# Mutating a nanobody against a DUF6924 protein

The target was the DUF6924 domain-containing protein from Lentzea waywayandensis.

Target sequence: MTTQLPATPDVPVIRTDFSDQEAWERIKAGIGWVTPDEFEANVSFVDDPVFAGATVAELLAAGPDRPTHALLLVVDETTIRSAEHPILVVDLGSEADPDQGWPGEAAGRSFRALPHTIQEIENNLTIANMDWGDFADGVDEDGVRREHMIYGRVEDLEAEADD

Starting nanobody: QVQLQESGGGLVQPGGSLRLSCAASGSISSLDAMGWYRQPPGKQREWVATILSKGKTLYADSVKGRFAISRDNAKNTVYLQMNDLKPEDTAVYYCNAFRDFTRSWGQGTQVTVSS

Structure prediction before any mutation:
């Protein structure tokens, strides 16, 4: 039984709810969407039951003293049970001061995002091309980001595919 | 930001035991977690053990069964009981507090396991 996040080559997507395998597969497929311009999110899926029911605080408290990636993505009960599968996006220090230890006030902040929006969030925050606020400020009234800046909302993608 | 002071480090023979203490400048009952990290000579700092606010304890595989983390809220102190010590446990041990996604660190205490 491991008690810390595994080292991953890309941004970790941590599964913490194991109640619906079909939802998990749909969520992975959504995150793994390859855009028409041939971009994809650079993520490592972590499907280990040891993390069942873990909170973000537990995931961060019992692991490396400094993050190795700009983001943590969590597939929790809310993600699994919601029809839209909103993923928890957690800032691990996309704007951290490296001289102050583990990320300060900015670290640990989060928002929810639909799977098809993960590509641009991950790509741009990992290379520091955009800032956290560029994505977090674009959430809908319910706190969920539903719009890909280039390709729009899920219904826009579905309408284009039907054509 | 809570201030942390470690104590209890020292030189010990293989198979021996030590208990580390970490005194906090304020109430530890409001923290999300407290824990211990260690930095072996020439290596990066690594996680050892964590105690969560509700009392759940978590351990690195390398110390599981040999180390025990505990806390005393009345004394605002966290402990690391280290048993069956091995040369690879030689490191500077750091106490850590985790609150609101921010870590606070002590200055460290040296543990040396050598014959």
């Amino acid at each position: 039984m491991t008690t810390q996040l595994p080292a991953t080559p890309d941004v970790p997507v941590i599964r913490t709810d194991f109640s619906d395998q079909e939802a998990w597969e749909r969520i992975k497929a959504g995150i793994g969407w390859v855009t028409p311009d041939e971009f994809e999110a650079n993520v490592s899926f972590v499907d280990d039951p040891v993390f069942a029911g873990a909170t973000v605080a537990e995931l961060l408290a019992a692991g490396p003293d400094r993050p190795t990636h700009a983001l943590l993505l969590v597939v929790d009960e809310t993600t699994i049970r919601s029809a839209e599968h909103p993923i928890l996006v957690v800032d691990l220090g996309s704007e951290a001061d490296p001289d102050q230890g583990w990320p300060g006030e900015a670290a640990g902040r989060s928002f929810r995002a639909l799977p098809h929006t993960i590509q641009e969030i991950e790509n741009n925050l990992t290379i520091a091309n955009m800032d956290w606020g560029d994505f977090a400020d674009g959430v809908d009234e319910d706190g969920v980001r539903r719009e890909h800046m280039i390709y729009g909302r899920v219904e826009d993608l579905e309408a284009e595919a039907d054509d | 930001q809570v201030q942390l002071q470690e104590s209890g480090g020292g030189l010990v023979q293989p198979g021996g035991s030590l208990r580390l203490s970490c005194a906090a400048s304020g109430s530890i009952s409001s923290l999300d977690a407290m824990g211990w990290y260690r930095q072996p000579p020439g290596k990066q700092r690594e996680w050892v053990a964590t105690i969560l606010s509700k009392g759940k304890t978590l351990y690195a595989d390398s110390v599981k069964g040999r180390f025990a983390i505990s806390r005393d809220n009345a004394k605002n102190t966290v402990y690391l009981q280290m048993n069956d010590l091995k040369p690879e446990d030689t490191a500077v041990y750091y106490c850590n507090a985790f609150r609101d996604f921010t870590r606070s660190w002590g200055q460290g205490t040296q543990v040396t396991v050598s014959s």

Every verdict on binding came from a prediction, so structures and outcomes alike were computed rather than measured.

## CDR3 and the target's V56 to A61 stretch

The first mutant combined F101I and T102G in CDR3 and ranked worse than the starting design. Binder F101 had lain against target V56, L60, A107 and G108, while binder T102 only grazed target G104. The mutant could not be placed reliably on the target. Isoleucine may have covered that nonpolar patch less well than a ring, or glycine may have loosened the loop.

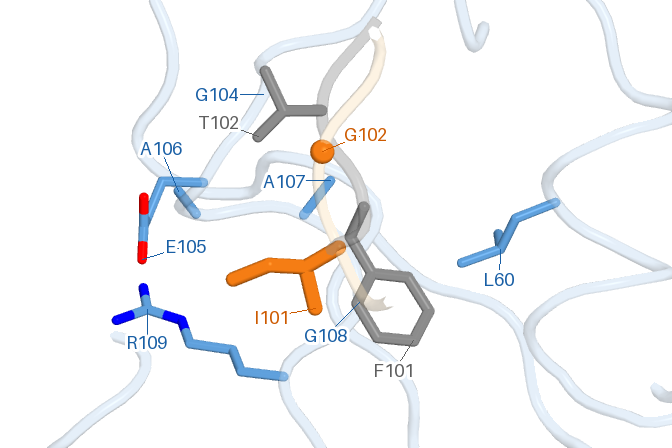
F101I and T102G near target L60, G104, A107 and G108, with old side chains in gray, new ones in orange and target residues in blue. Throughout, dashed lines are the polar contacts of just the one model drawn; the description keeps to bonds found in a majority of the models.

Pairing L58N in CDR2 with R103V in CDR3 gave a far poorer predicted binder. Binder L58 had rested against target T3, and binder R103 had hydrogen-bonded to the backbone of target L60 and A61. No dependable pose emerged, but a valine side chain cannot make such bonds, which plausibly explained part of the loss.

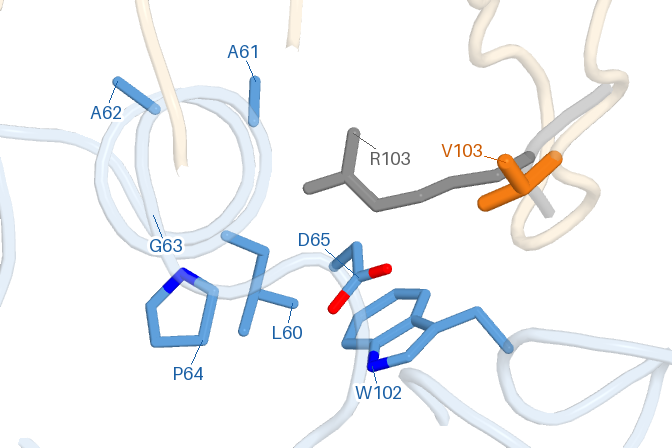
R103V laid onto the earlier design's pose, beside target L60, A61 and A62.

With R103W alone, the modelled interaction got much weaker, and the binder's position became uncertain. Tryptophan is bulky but lacks arginine's flexible reach and its fan of hydrogen-bond donors. This suggested that bonding to the backbone of target L60 and A61 mattered more than filling the space.

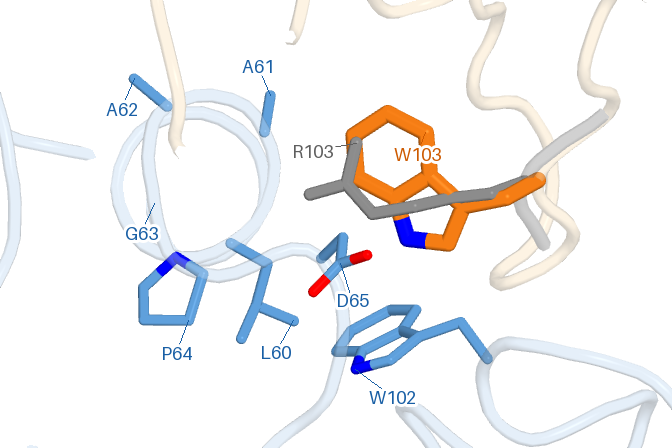
R103W superimposed on the earlier pose, with target L60, A61 and W102.

The double mutant L58S and R103W also ranked far below the starting design. It gave up both the leucine against target T3 and the arginine's backbone bonds, and yielded no trustworthy complex. Because R103W was so damaging by itself, little could be learned about the serine.

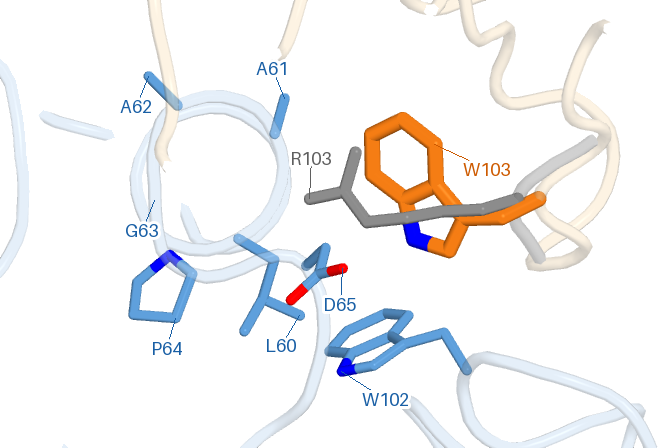
R103W from the double mutant, laid onto the earlier pose near target L60 through D65.

T102I left the ranking essentially unchanged and was not kept. The threonine had only brushed target G104, and the isoleucine found no lasting partner, so this CDR3 side chain appeared to contribute little.

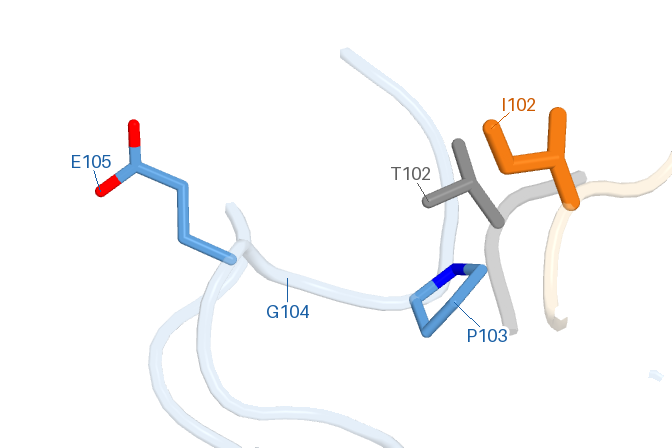
T102I beside target P103, G104 and E105.

F98I, also in CDR3, was predicted to bind far worse. The phenylalanine had sat against target A57, L60, A61 and W102, and its replacement left no convincing binding mode. Isoleucine is hydrophobic too, so the ring's breadth and flat shape probably mattered.

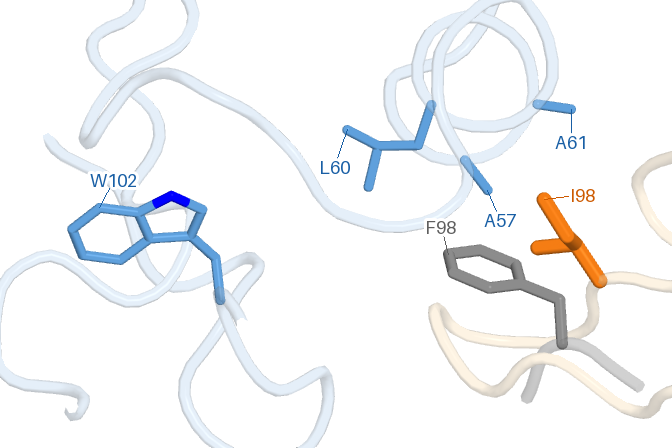
F98I with target A57, L60, A61 and W102.

## CDR2 and CDR3 around the target helix

In CDR2, L52H ranked about level with the starting design, which remained the current lead. Histidine leaned on target E58 just as leucine had, suggesting that this site could accept either a polar or a nonpolar side chain.

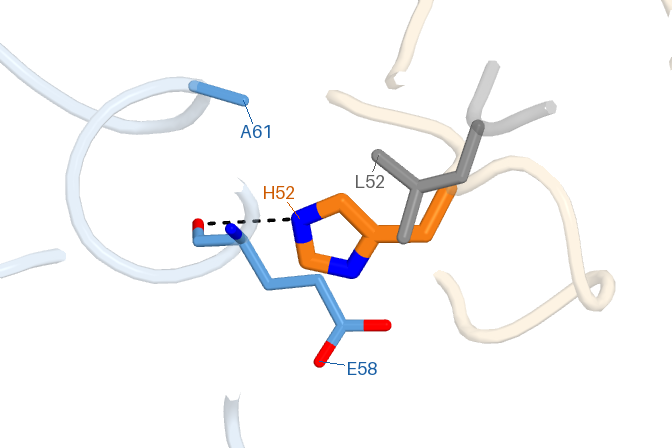
L52H next to target E58 and A61.

F98A underperformed badly in silico. A methyl group could hardly span the surface that the ring had covered on target A57, L60, A61 and W102. Although the new contacts could not be established, the result agreed with F98I in pointing to a need for a large aromatic group.

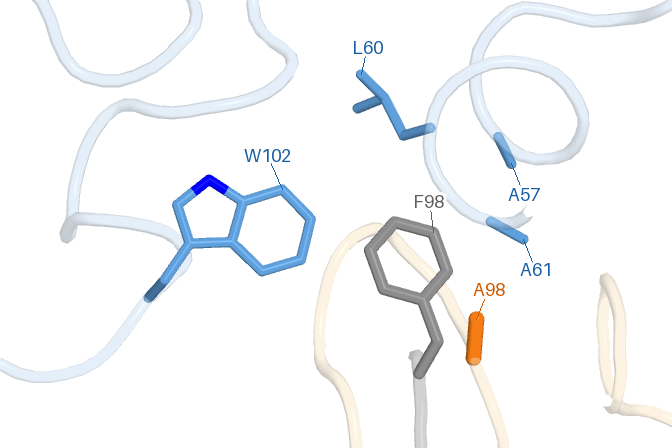
F98A facing target A57, L60, A61 and W102.

The modelled interaction also became much weaker with F101S. A small hydroxyl-bearing side chain replaced the ring over target V56, L60, A107 and G108, and the binder no longer settled into a clear pose. Lost hydrophobic burial was the likely cause.

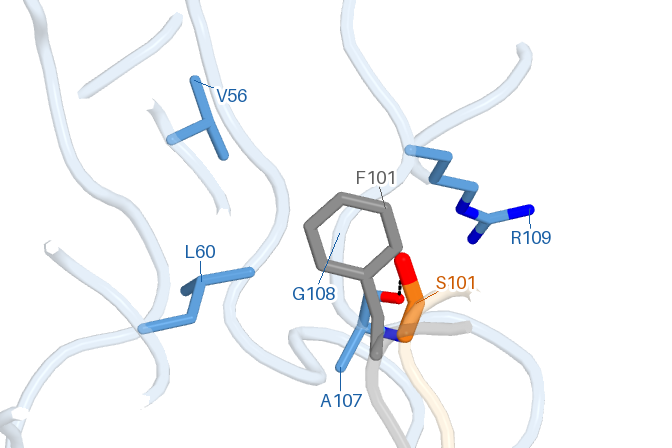
F101S near target V56, L60, A107 and G108.

## CDR2 and the target's N-terminus

Together, L58G and Y59H ranked far worse. Both binder residues had engaged target T3, L58 through packing and Y59 through a backbone hydrogen bond. Histidine could in principle keep a backbone bond, so lost packing or added flexibility from glycine was a plausible cause. Without a reliable pose or single mutants, however, neither mutation could be singled out.

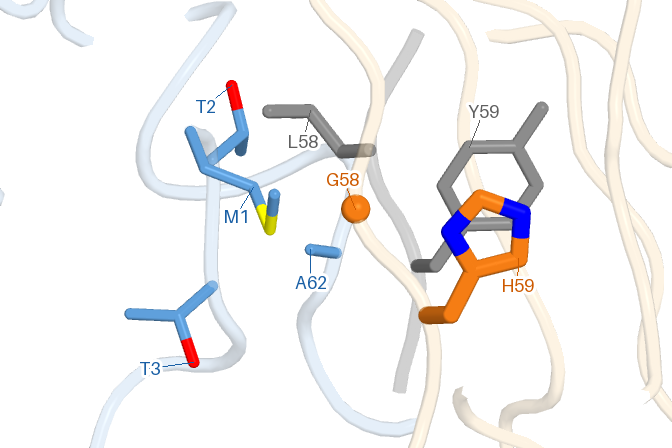
L58G and Y59H with target M1, T2, T3 and A62.

K56E was a better predicted binder and became the current lead. The lysine had made no consistent contact, whereas the glutamate lay against target M1 and hydrogen-bonded to the backbone of target T2. A carboxylate can accept a hydrogen bond from a backbone amide, which lysine's side chain cannot, and this may have helped CDR2 hold the target's N-terminus.

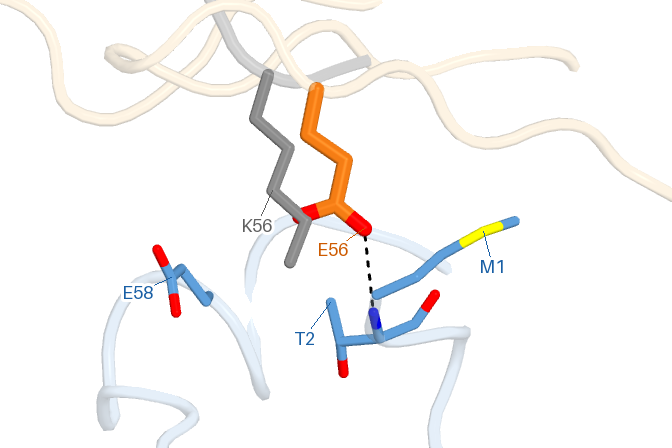
K56E beside target M1, T2 and E58.

On that new background, K54S with the reversion E56K was predicted to bind worse. Binder K54 had lacked a stable partner, and serine only skimmed target E58. The restored K56 lost the contacts with target M1 and T2 and made just a glancing approach to target V50. Losing the glutamate probably accounted for the drop, though the serine's effect was not isolated, and the current lead kept E56.

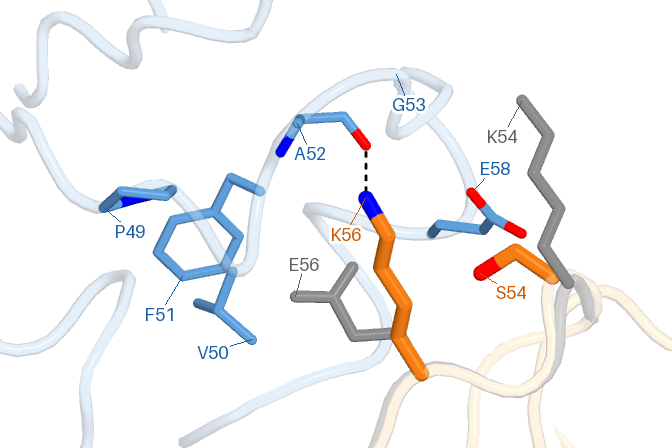
E56K and K54S, with the old binder laid onto the new pose, near target V50 and E58.

## The three CDRs along the target helix

D32L in CDR1 and F101H in CDR3 made a much poorer predicted binder than the current lead. Binder D32 had touched target A57, while binder F101 covered target V56, L60, A107 and G108. Histidine's smaller, more polar ring may have suited that patch poorly, but the pose was uncertain and D32L could have contributed.

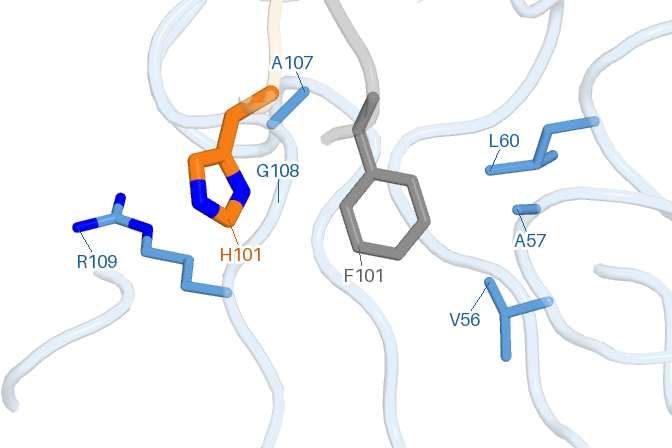
F101H laid onto the earlier design's pose, among target V56, A57, L60 and G108.

A mutant carrying T50H in CDR2 and F101Y ranked far worse as well. Binder T50 had fitted against target A61 and A62, where histidine might have been too large. Tyrosine preserved the ring at binder position 101 but added a hydroxyl that the patch around target V56 and L60 might not have accepted. No credible complex was available to distinguish these explanations.

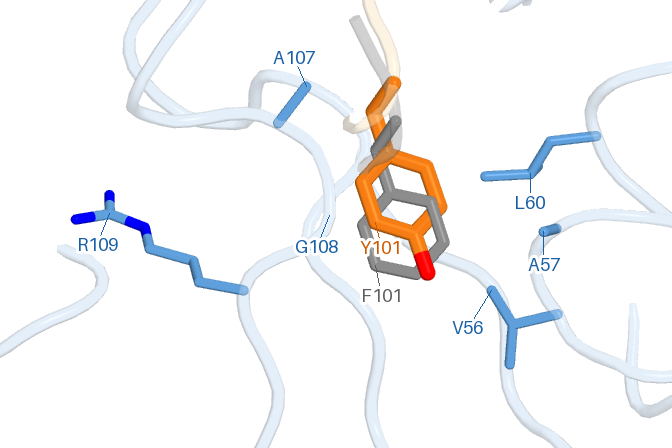
F101Y with target V56, L60, A107 and G108.

F101S, now made in the E56 background, again weakened the modelled interaction sharply and left the pose unresolved. The added contacts with the target's N-terminus apparently could not compensate for taking the ring off target V56 and L60.

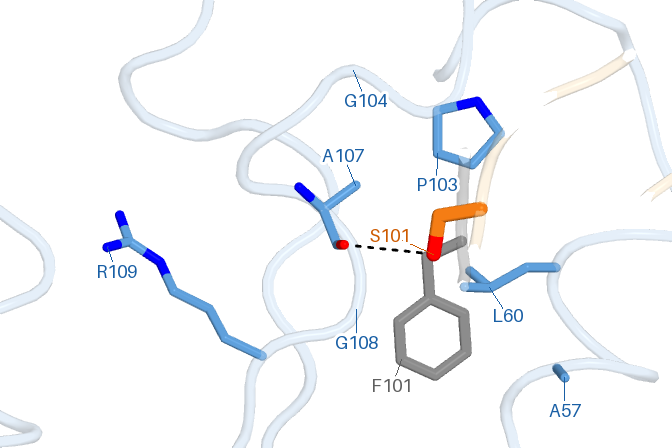
F101S near target A57, L60, A107 and G108.

L58I with F98Y outperformed the current lead in silico, and both mutations were kept. Binder L58 had contacted target T2 and T3, and isoleucine retained these while also reaching target M1 and A62. Binder Y98 covered target A57, L60 and A61, as phenylalanine had in the current lead. Meanwhile, binder E56 moved its hydrogen bond from the backbone of target T2 to that of M1 and came close to target E58, a potentially repulsive neighbour. The broader packing of isoleucine offered one explanation for the gain, but neither mutation was tested alone.

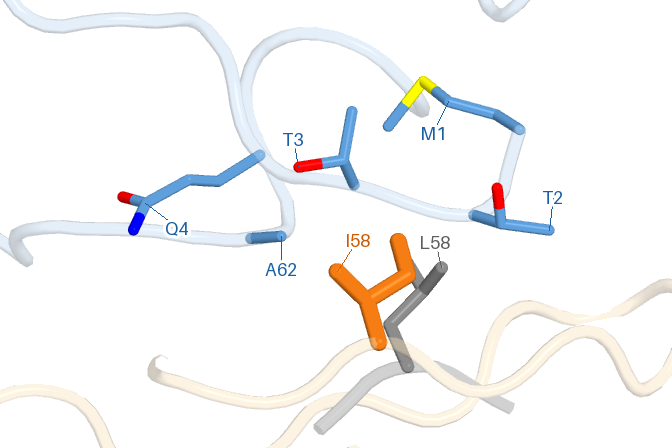
L58I among target M1, T2, T3, Q4 and A62.

## The whole interface

The best design carried K56E, L58I and F98Y. It ranked far better than the starting nanobody, and its interface was predicted with confidence.

Final sequence: QVQLQESGGGLVQPGGSLRLSCAASGSISSLDAMGWYRQPPGKQREWVATILSKGETIYADSVKGRFAISRDNAKNTVYLQMNDLKPEDTAVYYCNAYRDFTRSWGQGTQVTVSS

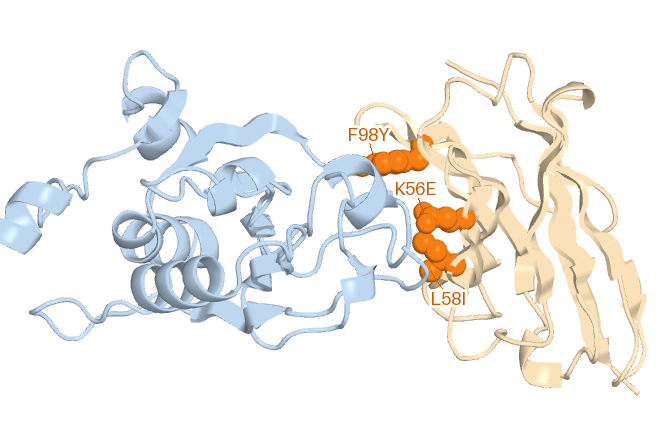
The final complex, with the target in pale blue, the binder in pale orange and the side chains that differ from the start as orange spheres.

The predictions favored a binder that covered the target's short helix with aromatic rings and hydrogen-bonded to its end. In CDR3, that meant phenylalanine or tyrosine at 98 over target A57, L60 and A61, phenylalanine at 101 over target V56 and L60, and arginine at 103 for the backbone of target L60 and A61. In CDR2, they favored glutamate at 56 and a branched hydrophobic residue at 58, both against the target's N-terminus.

Around these, binder D32 and T50 touched the helix, and binder K54 formed a salt bridge with target E58 in the final model. Framework Y37, R45, W47 and W105 engaged the target loop from A62 to D65, including a salt bridge from R45 to D65, although none was mutated. Binder positions 52 and 102 tolerated histidine and isoleucine, respectively, without gain.

The clearest things to avoid for predicted binding were removing the ring at binder 98 or 101 and replacing binder R103. Small or polar residues at binder 58, histidine at 50 and other rings at 101 also appeared in much poorer predicted binders, but only alongside a second mutation, so the case against them was less certain.